The starting design is an 87-residue minibinder that lays its first helix across a CheW-like domain-containing protein from Pseudomonadota, with a loop and a second helix adding contacts. All structures here are predicted, and every effect on binding is computed from them rather than measured.

Target: MSETEVRSVMVPLTGIEILVPNATVAEVVGYTDPEPIPDAVDWVLGTILWHGWQVPVISYSRLIEEASEEDMRGARMCILKTLIDTERMPYMAILSQGHPKLTTITEVNLEEIPADSNPIAVAGRVEVDGREAIIPDLDRLGHLVAHAAFGALPLTS

Starting design: NIDEDNITEEQYREIKREYGRLKILLILAIEEYRYEKLEEYLAKYLGETSPYGDPSISLESLLADVIALAKRHAYLIELQRKYKAQQ

Folding the sequences together gives this model.
Amino acid sequence: MSETEVRSVMVPLTGIEILVPNATVAEVVGYTDPEPIPDAVDWVLGTILWHGWQVPVISYSRLIEEASEEDMRGARMCILKTLIDTERMPYMAILSQGHPKLTTITEVNLEEIPADSNPIAVAGRVEVDGREAIIPDLDRLGHLVAHAAFGALPLTS
Amino acid sequence: NIDEDNITEEQYREIKREYGRLKILLILAIEEYRYEKLEEYLAKYLGETSPYGDPSISLESLLADVIALAKRHAYLIELQRKYKAQQ
Repeated sequence: MSETEVRSVMVPLTGIEILVPNATVAEVVGYTDPEPIPDAVDWVLGTILWHGWQVPVISYSRLIEEASEEDMRGARMCILKTLIDTERMPYMAILSQGHPKLTTITEVNLEEIPADSNPIAVAGRVEVDGREAIIPDLDRLGHLVAHAAFGALPLTS
Repeated sequence: NIDEDNITEEQYREIKREYGRLKILLILAIEEYRYEKLEEYLAKYLGETSPYGDPSISLESLLADVIALAKRHAYLIELQRKYKAQQ
């Protein structure tokens, strides 16, 4: 039987971990205070300038209601590629509580944690090597971020 | 090796667990393929360098993995339907 492997990263967030394929990650950088977006929702922390792009920075933990605040000591930003609104938002950044860890996912180290329903922007919940993680719905997440950062407020500066 | 006309409750529970694992693997493998394809497009069409990506793996191999997972996943759906029909 063929063994499918997906190179992935476990990203520690406030209160949770998320699991994404390594191919979705562009870079992990140290936290810097984002430039606030006026009147933005609380899970949009602002924007940063990264390699010439205005990149929205978000708290995934706040978005899915797993946290209301974060500790910025040792925080990082995990820069993800997006497939949504690529002309305005080729990248988005998720606040993380430490350095992501490379993890290869196979049938051997993975179990689904079944649920009757998932919160918005959640595709599933899993256990990997004994650690719980959330699989984000990256397409839905991208739509929410693009709307919140670029469609909800004029960005004239 | 499963008797599809006489699936036991224990077998059904294991089928559901395998279905869940394959569903998650399929989600991850599809995302890996889509994002590697995006990276190839950015490098080729737009002339952009991607200093952040790992060396690409074969897109043909990734697609073959997705197809194989989808076939196994579809089979597990059929087994679940057969069990429920036996109830």

Along the binder's first helix, I24, L25 and L28 cover a hydrophobic patch on the target's strands that includes V6, P21, I105 and L110. Binder Y35 rests against target A23, T24 and L83, while salt bridges reach target E111, E112, D139 and K81. Each round mutates the current lead, initially this design, and is judged against it.

Round 1 tries E39Y+Y52V, and predicted affinity holds steady. On the first helix, E39 gives up its salt bridge to target K81; in the loop, valine loses the tyrosine's contacts with target A26, E27 and W50. Neither set of contacts appears essential here.

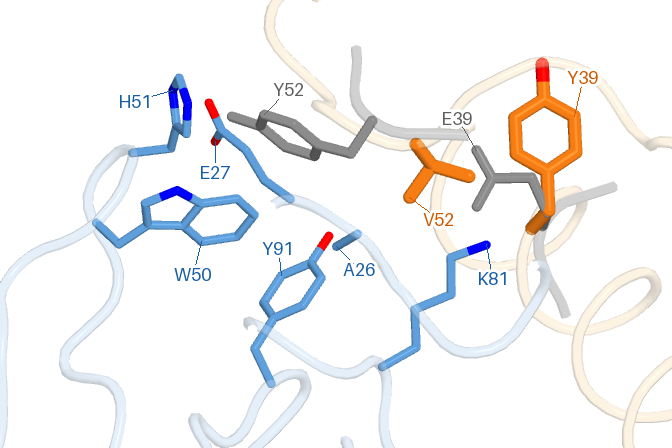
E39Y+Y52V near target A26, E27, W50 and K81, with old side chains gray, new ones orange and target residues blue. Each close-up shows one of several predicted models, with close polar atoms joined by dashes; the discussion ignores those that don't recur across predictions.

With I24W+Y52V in round 2, predicted affinity is about the same. The tryptophan hydrogen-bonds to target E112 and reaches A123 and G124 but leaves L110, while the loop valine keeps only target A26. Position 24 seems to have room for a large ring, though the pair brings no net gain.

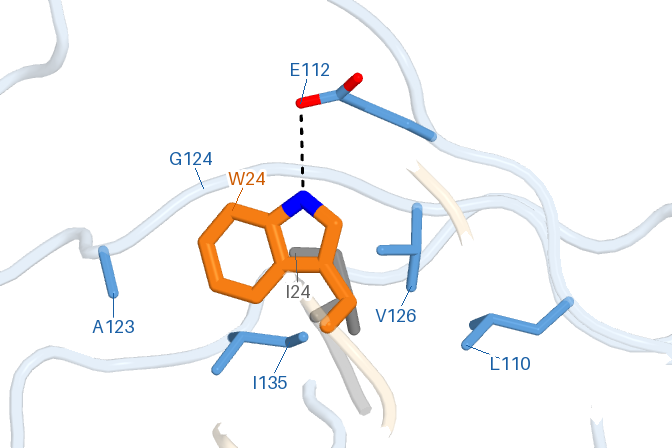
I24W among target L110, E112, A123, G124, V126 and I135.

Round 3 makes L25R, and predicted affinity falls. Arginine hydrogen-bonds to the backbone of target T4 but loses the leucine's contact with target L110, and the binder shifts. A polar bond is probably poor compensation for disturbed hydrophobic packing.

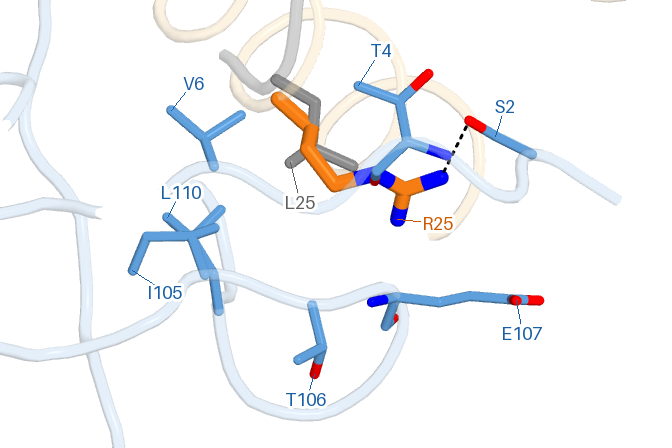
L25R beside target T4, I105, T106, E107 and L110.

D54Q, in round 4, leaves predicted affinity essentially unchanged. Neither side chain at this loop position holds a stable contact with the target, which may explain why removing the charge matters little.

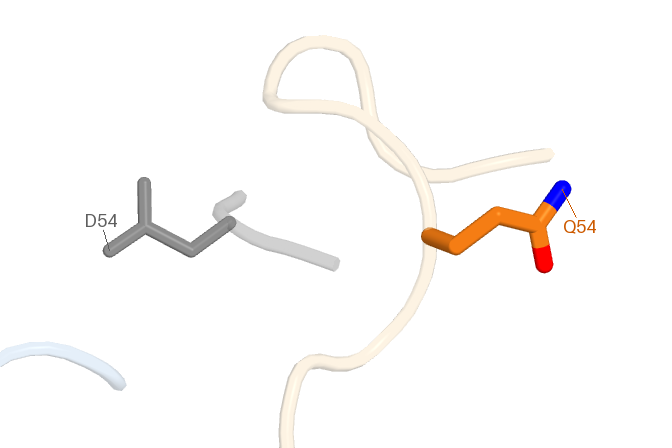
D54Q, with the old binder laid onto the new pose and no target residue close enough to draw.

Round 5 tests I2L, with no real change in predicted affinity. One hydrophobic residue replaces another near the binder's N-terminus, and neither engages the target consistently.

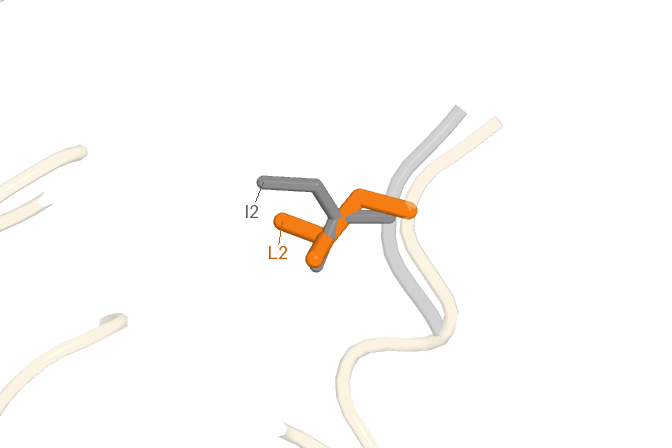
I2L, with no target residue close enough to draw.

In round 6, G20Y+L25Y makes predicted affinity fall sharply. Binder G20 only grazed target E112, whereas L25 nestled against target I105 and L110. With both tyrosines, the binder can no longer be placed reliably. Crowding on this face of the helix is plausible, but neither mutation can be singled out.

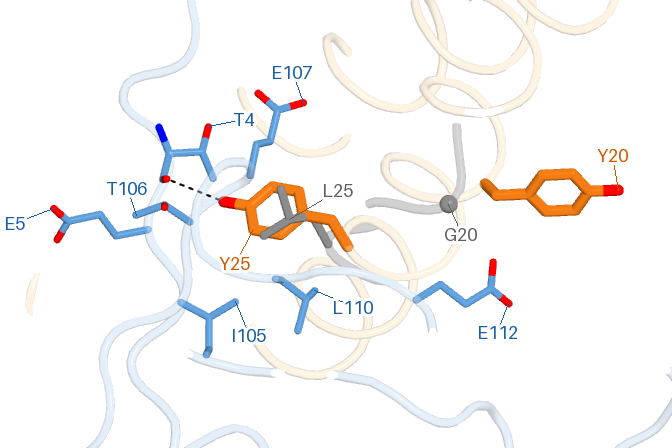
G20Y+L25Y with target I105, E107, L110 and E112.

Round 7 brings L28Y+E39L and a large fall in predicted affinity. Binder L28 sat against target V6, P21 and I105; tyrosine leaves V6, reaches S8, V20 and I135, and hydrogen-bonds to the backbone of target L19. Meanwhile, the salt bridge to target K81 disappears, and binder I24 and Y35 lose target E112 and L138, respectively. The larger ring may win its contacts at the expense of the overall fit.

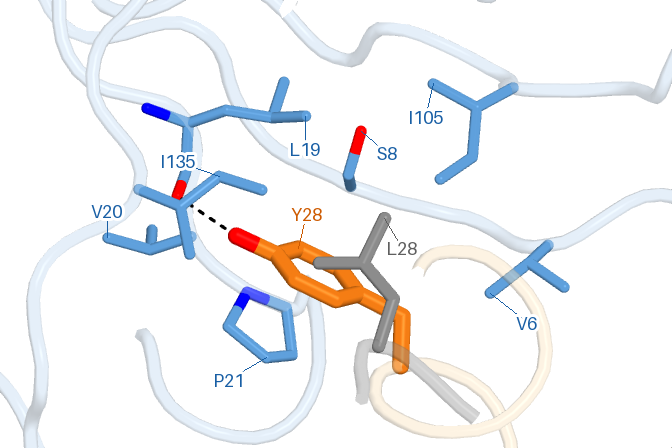
L28Y amid target V6, S8, L19, P21, I105 and I135.

For R34Y+Y35W in round 8, predicted affinity falls. Both helix positions still touch target L83, but position 34 loses its salt bridge to target D139, and position 35 loses target L138. Binder L38 also parts from target L83, suggesting that the two new rings fit this surface less well.

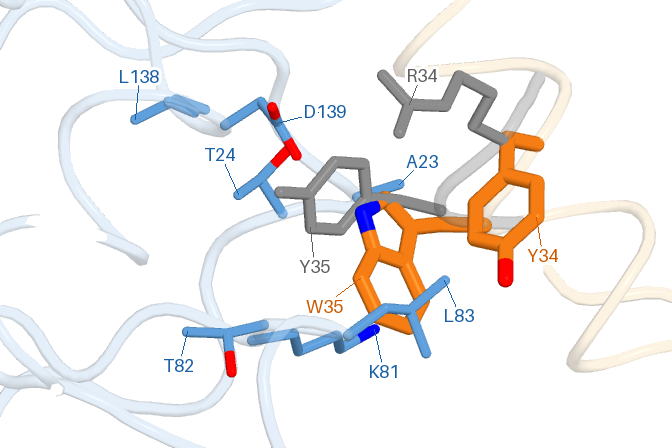
R34Y+Y35W against target A23, T24, L83, L138 and D139.

Round 9 introduces G53D, and predicted affinity rises. This loop position has no lasting target contact before or after, so contacts do not explain the gain. Aspartate might restrain a flexible loop or feel the positive charge of target K81. The G53D variant replaces the starting design as the current lead.

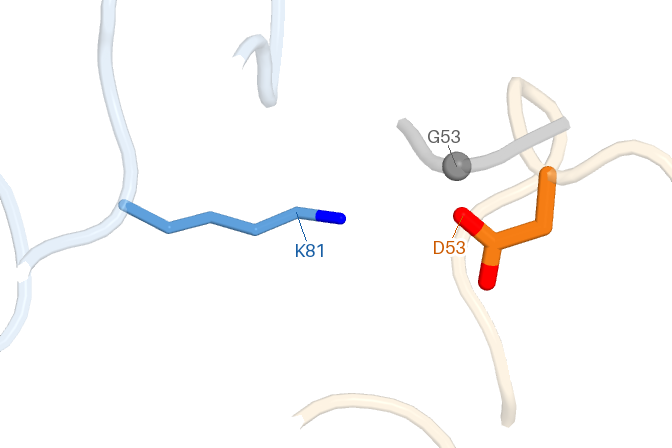
G53D with target K81.

R21K follows in round 10, and predicted affinity stays level. Lysine preserves this helix position's salt bridge to target E111 and its contact with L110, adding a hydrogen bond to the backbone of target E107. Either positive side chain seems to suit these acidic surroundings, and the lead keeps arginine.

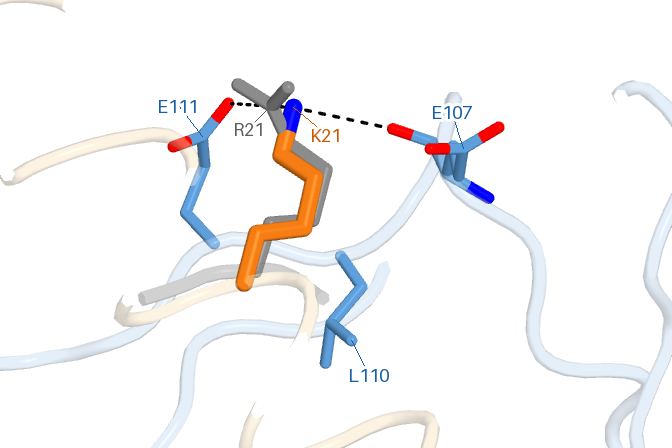
R21K beside target E107, L110 and E111.

Round 11 combines L25Y+Y52W, and predicted affinity falls steeply. Tyrosine hydrogen-bonds to the backbone of target E3 but, like arginine earlier, abandons target L110; binder L28 also loses target V6. In the loop, tryptophan drops the contacts with target A26 and E27, and a salt bridge that the lead makes from D54 to target R7 breaks. Either mutation could contribute, though every replacement of L25 so far points to a preference for leucine.

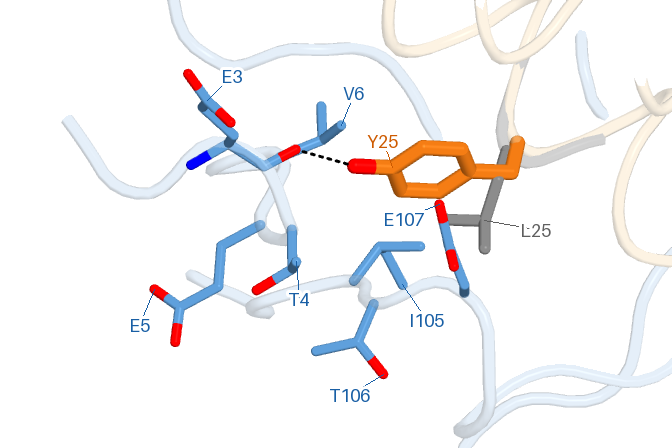
L25Y near target E3, V6, I105, T106 and E107.

With E32Q+E39A in round 12, predicted affinity rises. Where glutamate leaned on target V6, glutamine meets P21 and hydrogen-bonds to target N22 and the backbone of A23. Alanine gives up the salt bridge to target K81, which binder L38 now touches. In the loop, binder E48 and S50 gain hydrogen bonds to target Y91 and the V25 backbone, respectively. A neutral amide may be easier to bury than a carboxylate, but the credit belongs to the pair, and both mutations join the current lead.

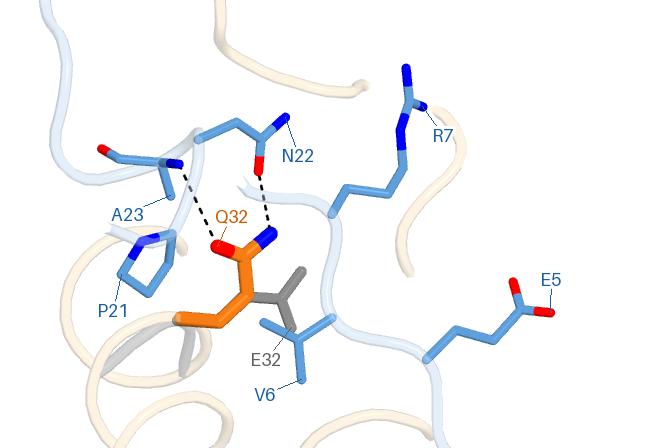
E32Q among target V6, P21, N22 and A23.

Round 13 tests L28D+R34L, and predicted affinity falls a long way. Binder L28 covered target V6, P21, I105 and I135, while R34 paired with target D139; the variant has no dependable binding arrangement. Forcing a charge into a hydrophobic patch is the likelier cause, although it is not tested alone.

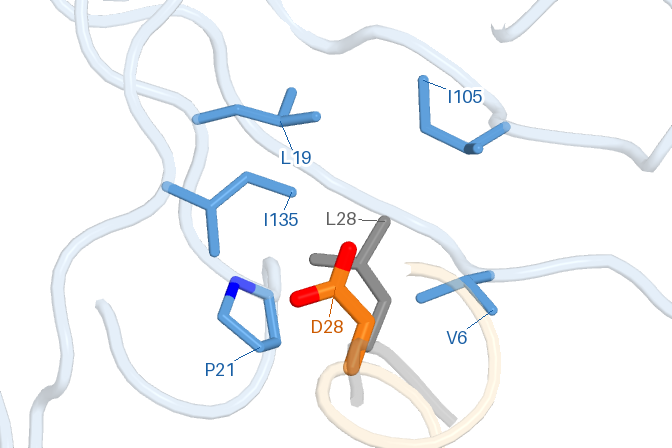
L28D with target V6, L19, P21, I105 and I135.

L22V+E48I, in round 14, produces a rise in predicted affinity. The shorter valine on the first helix lets go of target E107, and isoleucine in the loop loses the hydrogen bond to target Y91, now only brushing it. Binder Q32 and Y52 also lose hydrogen bonds to target N22. These losses leave the improvement unexplained. Both mutations are carried into the current lead.

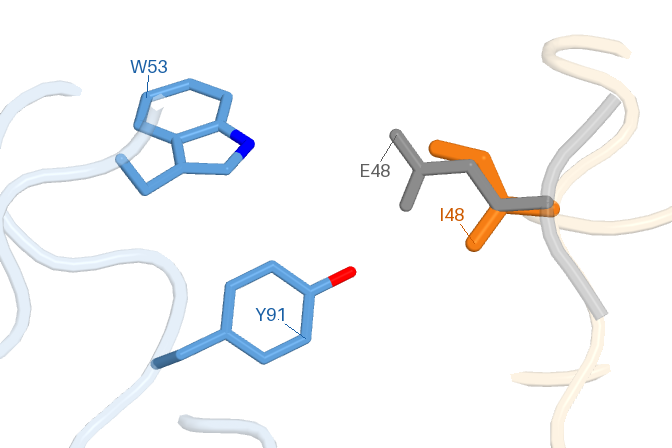
E48I near target W53 and Y91.

Round 15 makes R34E, and predicted affinity hardly moves. Glutamate keeps the contact with target L83 but loses the salt bridge to D139. Binder E31, meanwhile, gains target L138 and no longer sits near the like charge of target D139, which may offset the loss. The lead retains R34, but losing its salt bridge now looks insufficient to explain rounds 8 and 13.

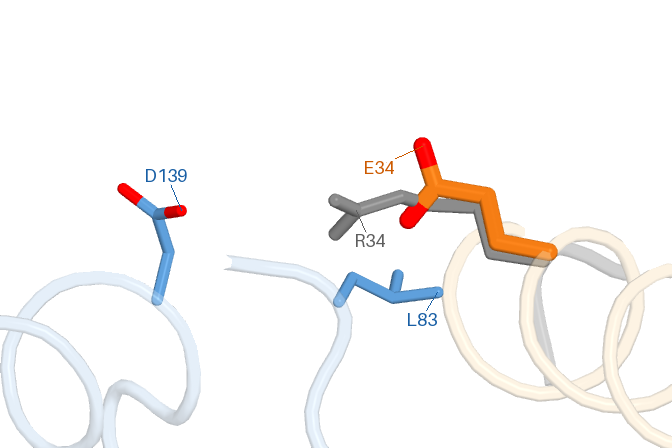
R34E beside target L83 and D139.

In round 16, I27Y+A29L causes predicted affinity to fall heavily. Both helix positions previously only skimmed the target. Tyrosine now presses on target A123 and I135, and leucine on target T4 and V6, while binder D65 and Q32 lose their respective contacts with those last two residues. The added bulk seems to displace existing packing, and the current lead stands.

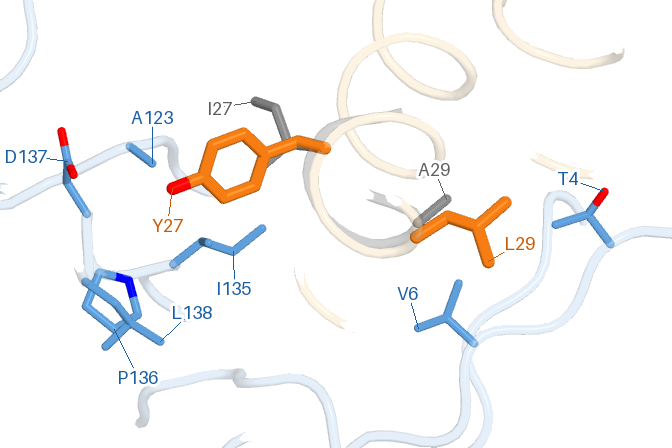
I27Y+A29L against target T4, V6, A123 and I135.

The best design overall is the lead from round 14, carrying L22V+E32Q+E39A+E48I+G53D. Its predicted affinity is far above that of the start, and its interface is modelled with confidence.

Final design: NIDEDNITEEQYREIKREYGRVKILLILAIEQYRYEKLAEYLAKYLGITSPYDDPSISLESLLADVIALAKRHAYLIELQRKYKAQQ

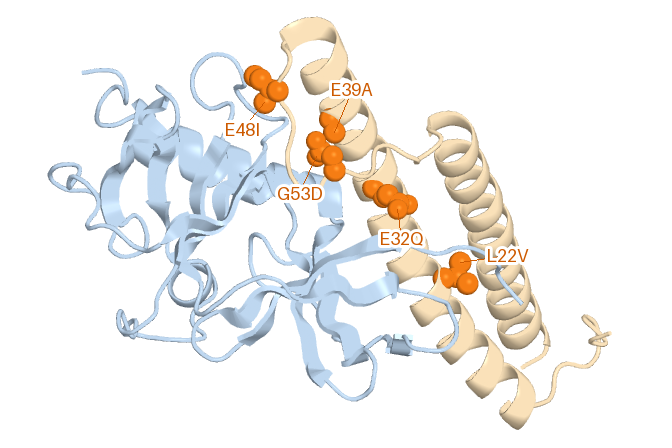
The whole final complex, with the target pale blue, the binder pale orange and side chains that differ from the start as orange spheres.

Against this target, the predictions favor a helix with a closely fitted hydrophobic face: leucine at binder position 25 against target I105 and L110, and leucine at 28 against target V6, P21, I105 and I135. Binder position 24 appears to accept isoleucine or tryptophan, and tyrosine at 35 spans target A23, L83 and L138. Neutral residues at binder positions 32 and 39 are favored as a pair, as are valine at 22 and isoleucine at 48. In the loop, aspartate is preferred to glycine at 53; in the final model it forms a salt bridge with target K81, while binder S50 hydrogen-bonds to the backbone of target V25 and A26.

The flanking charges look more forgiving, with arginine or lysine serving at binder position 21 and either charge at 34. The changes to avoid, as far as these often paired mutations show, are charges or aromatic rings at binder positions 25 and 28, larger rings at 34 and 35 together, and added bulk at 27 and 29 together, even when they create new contacts.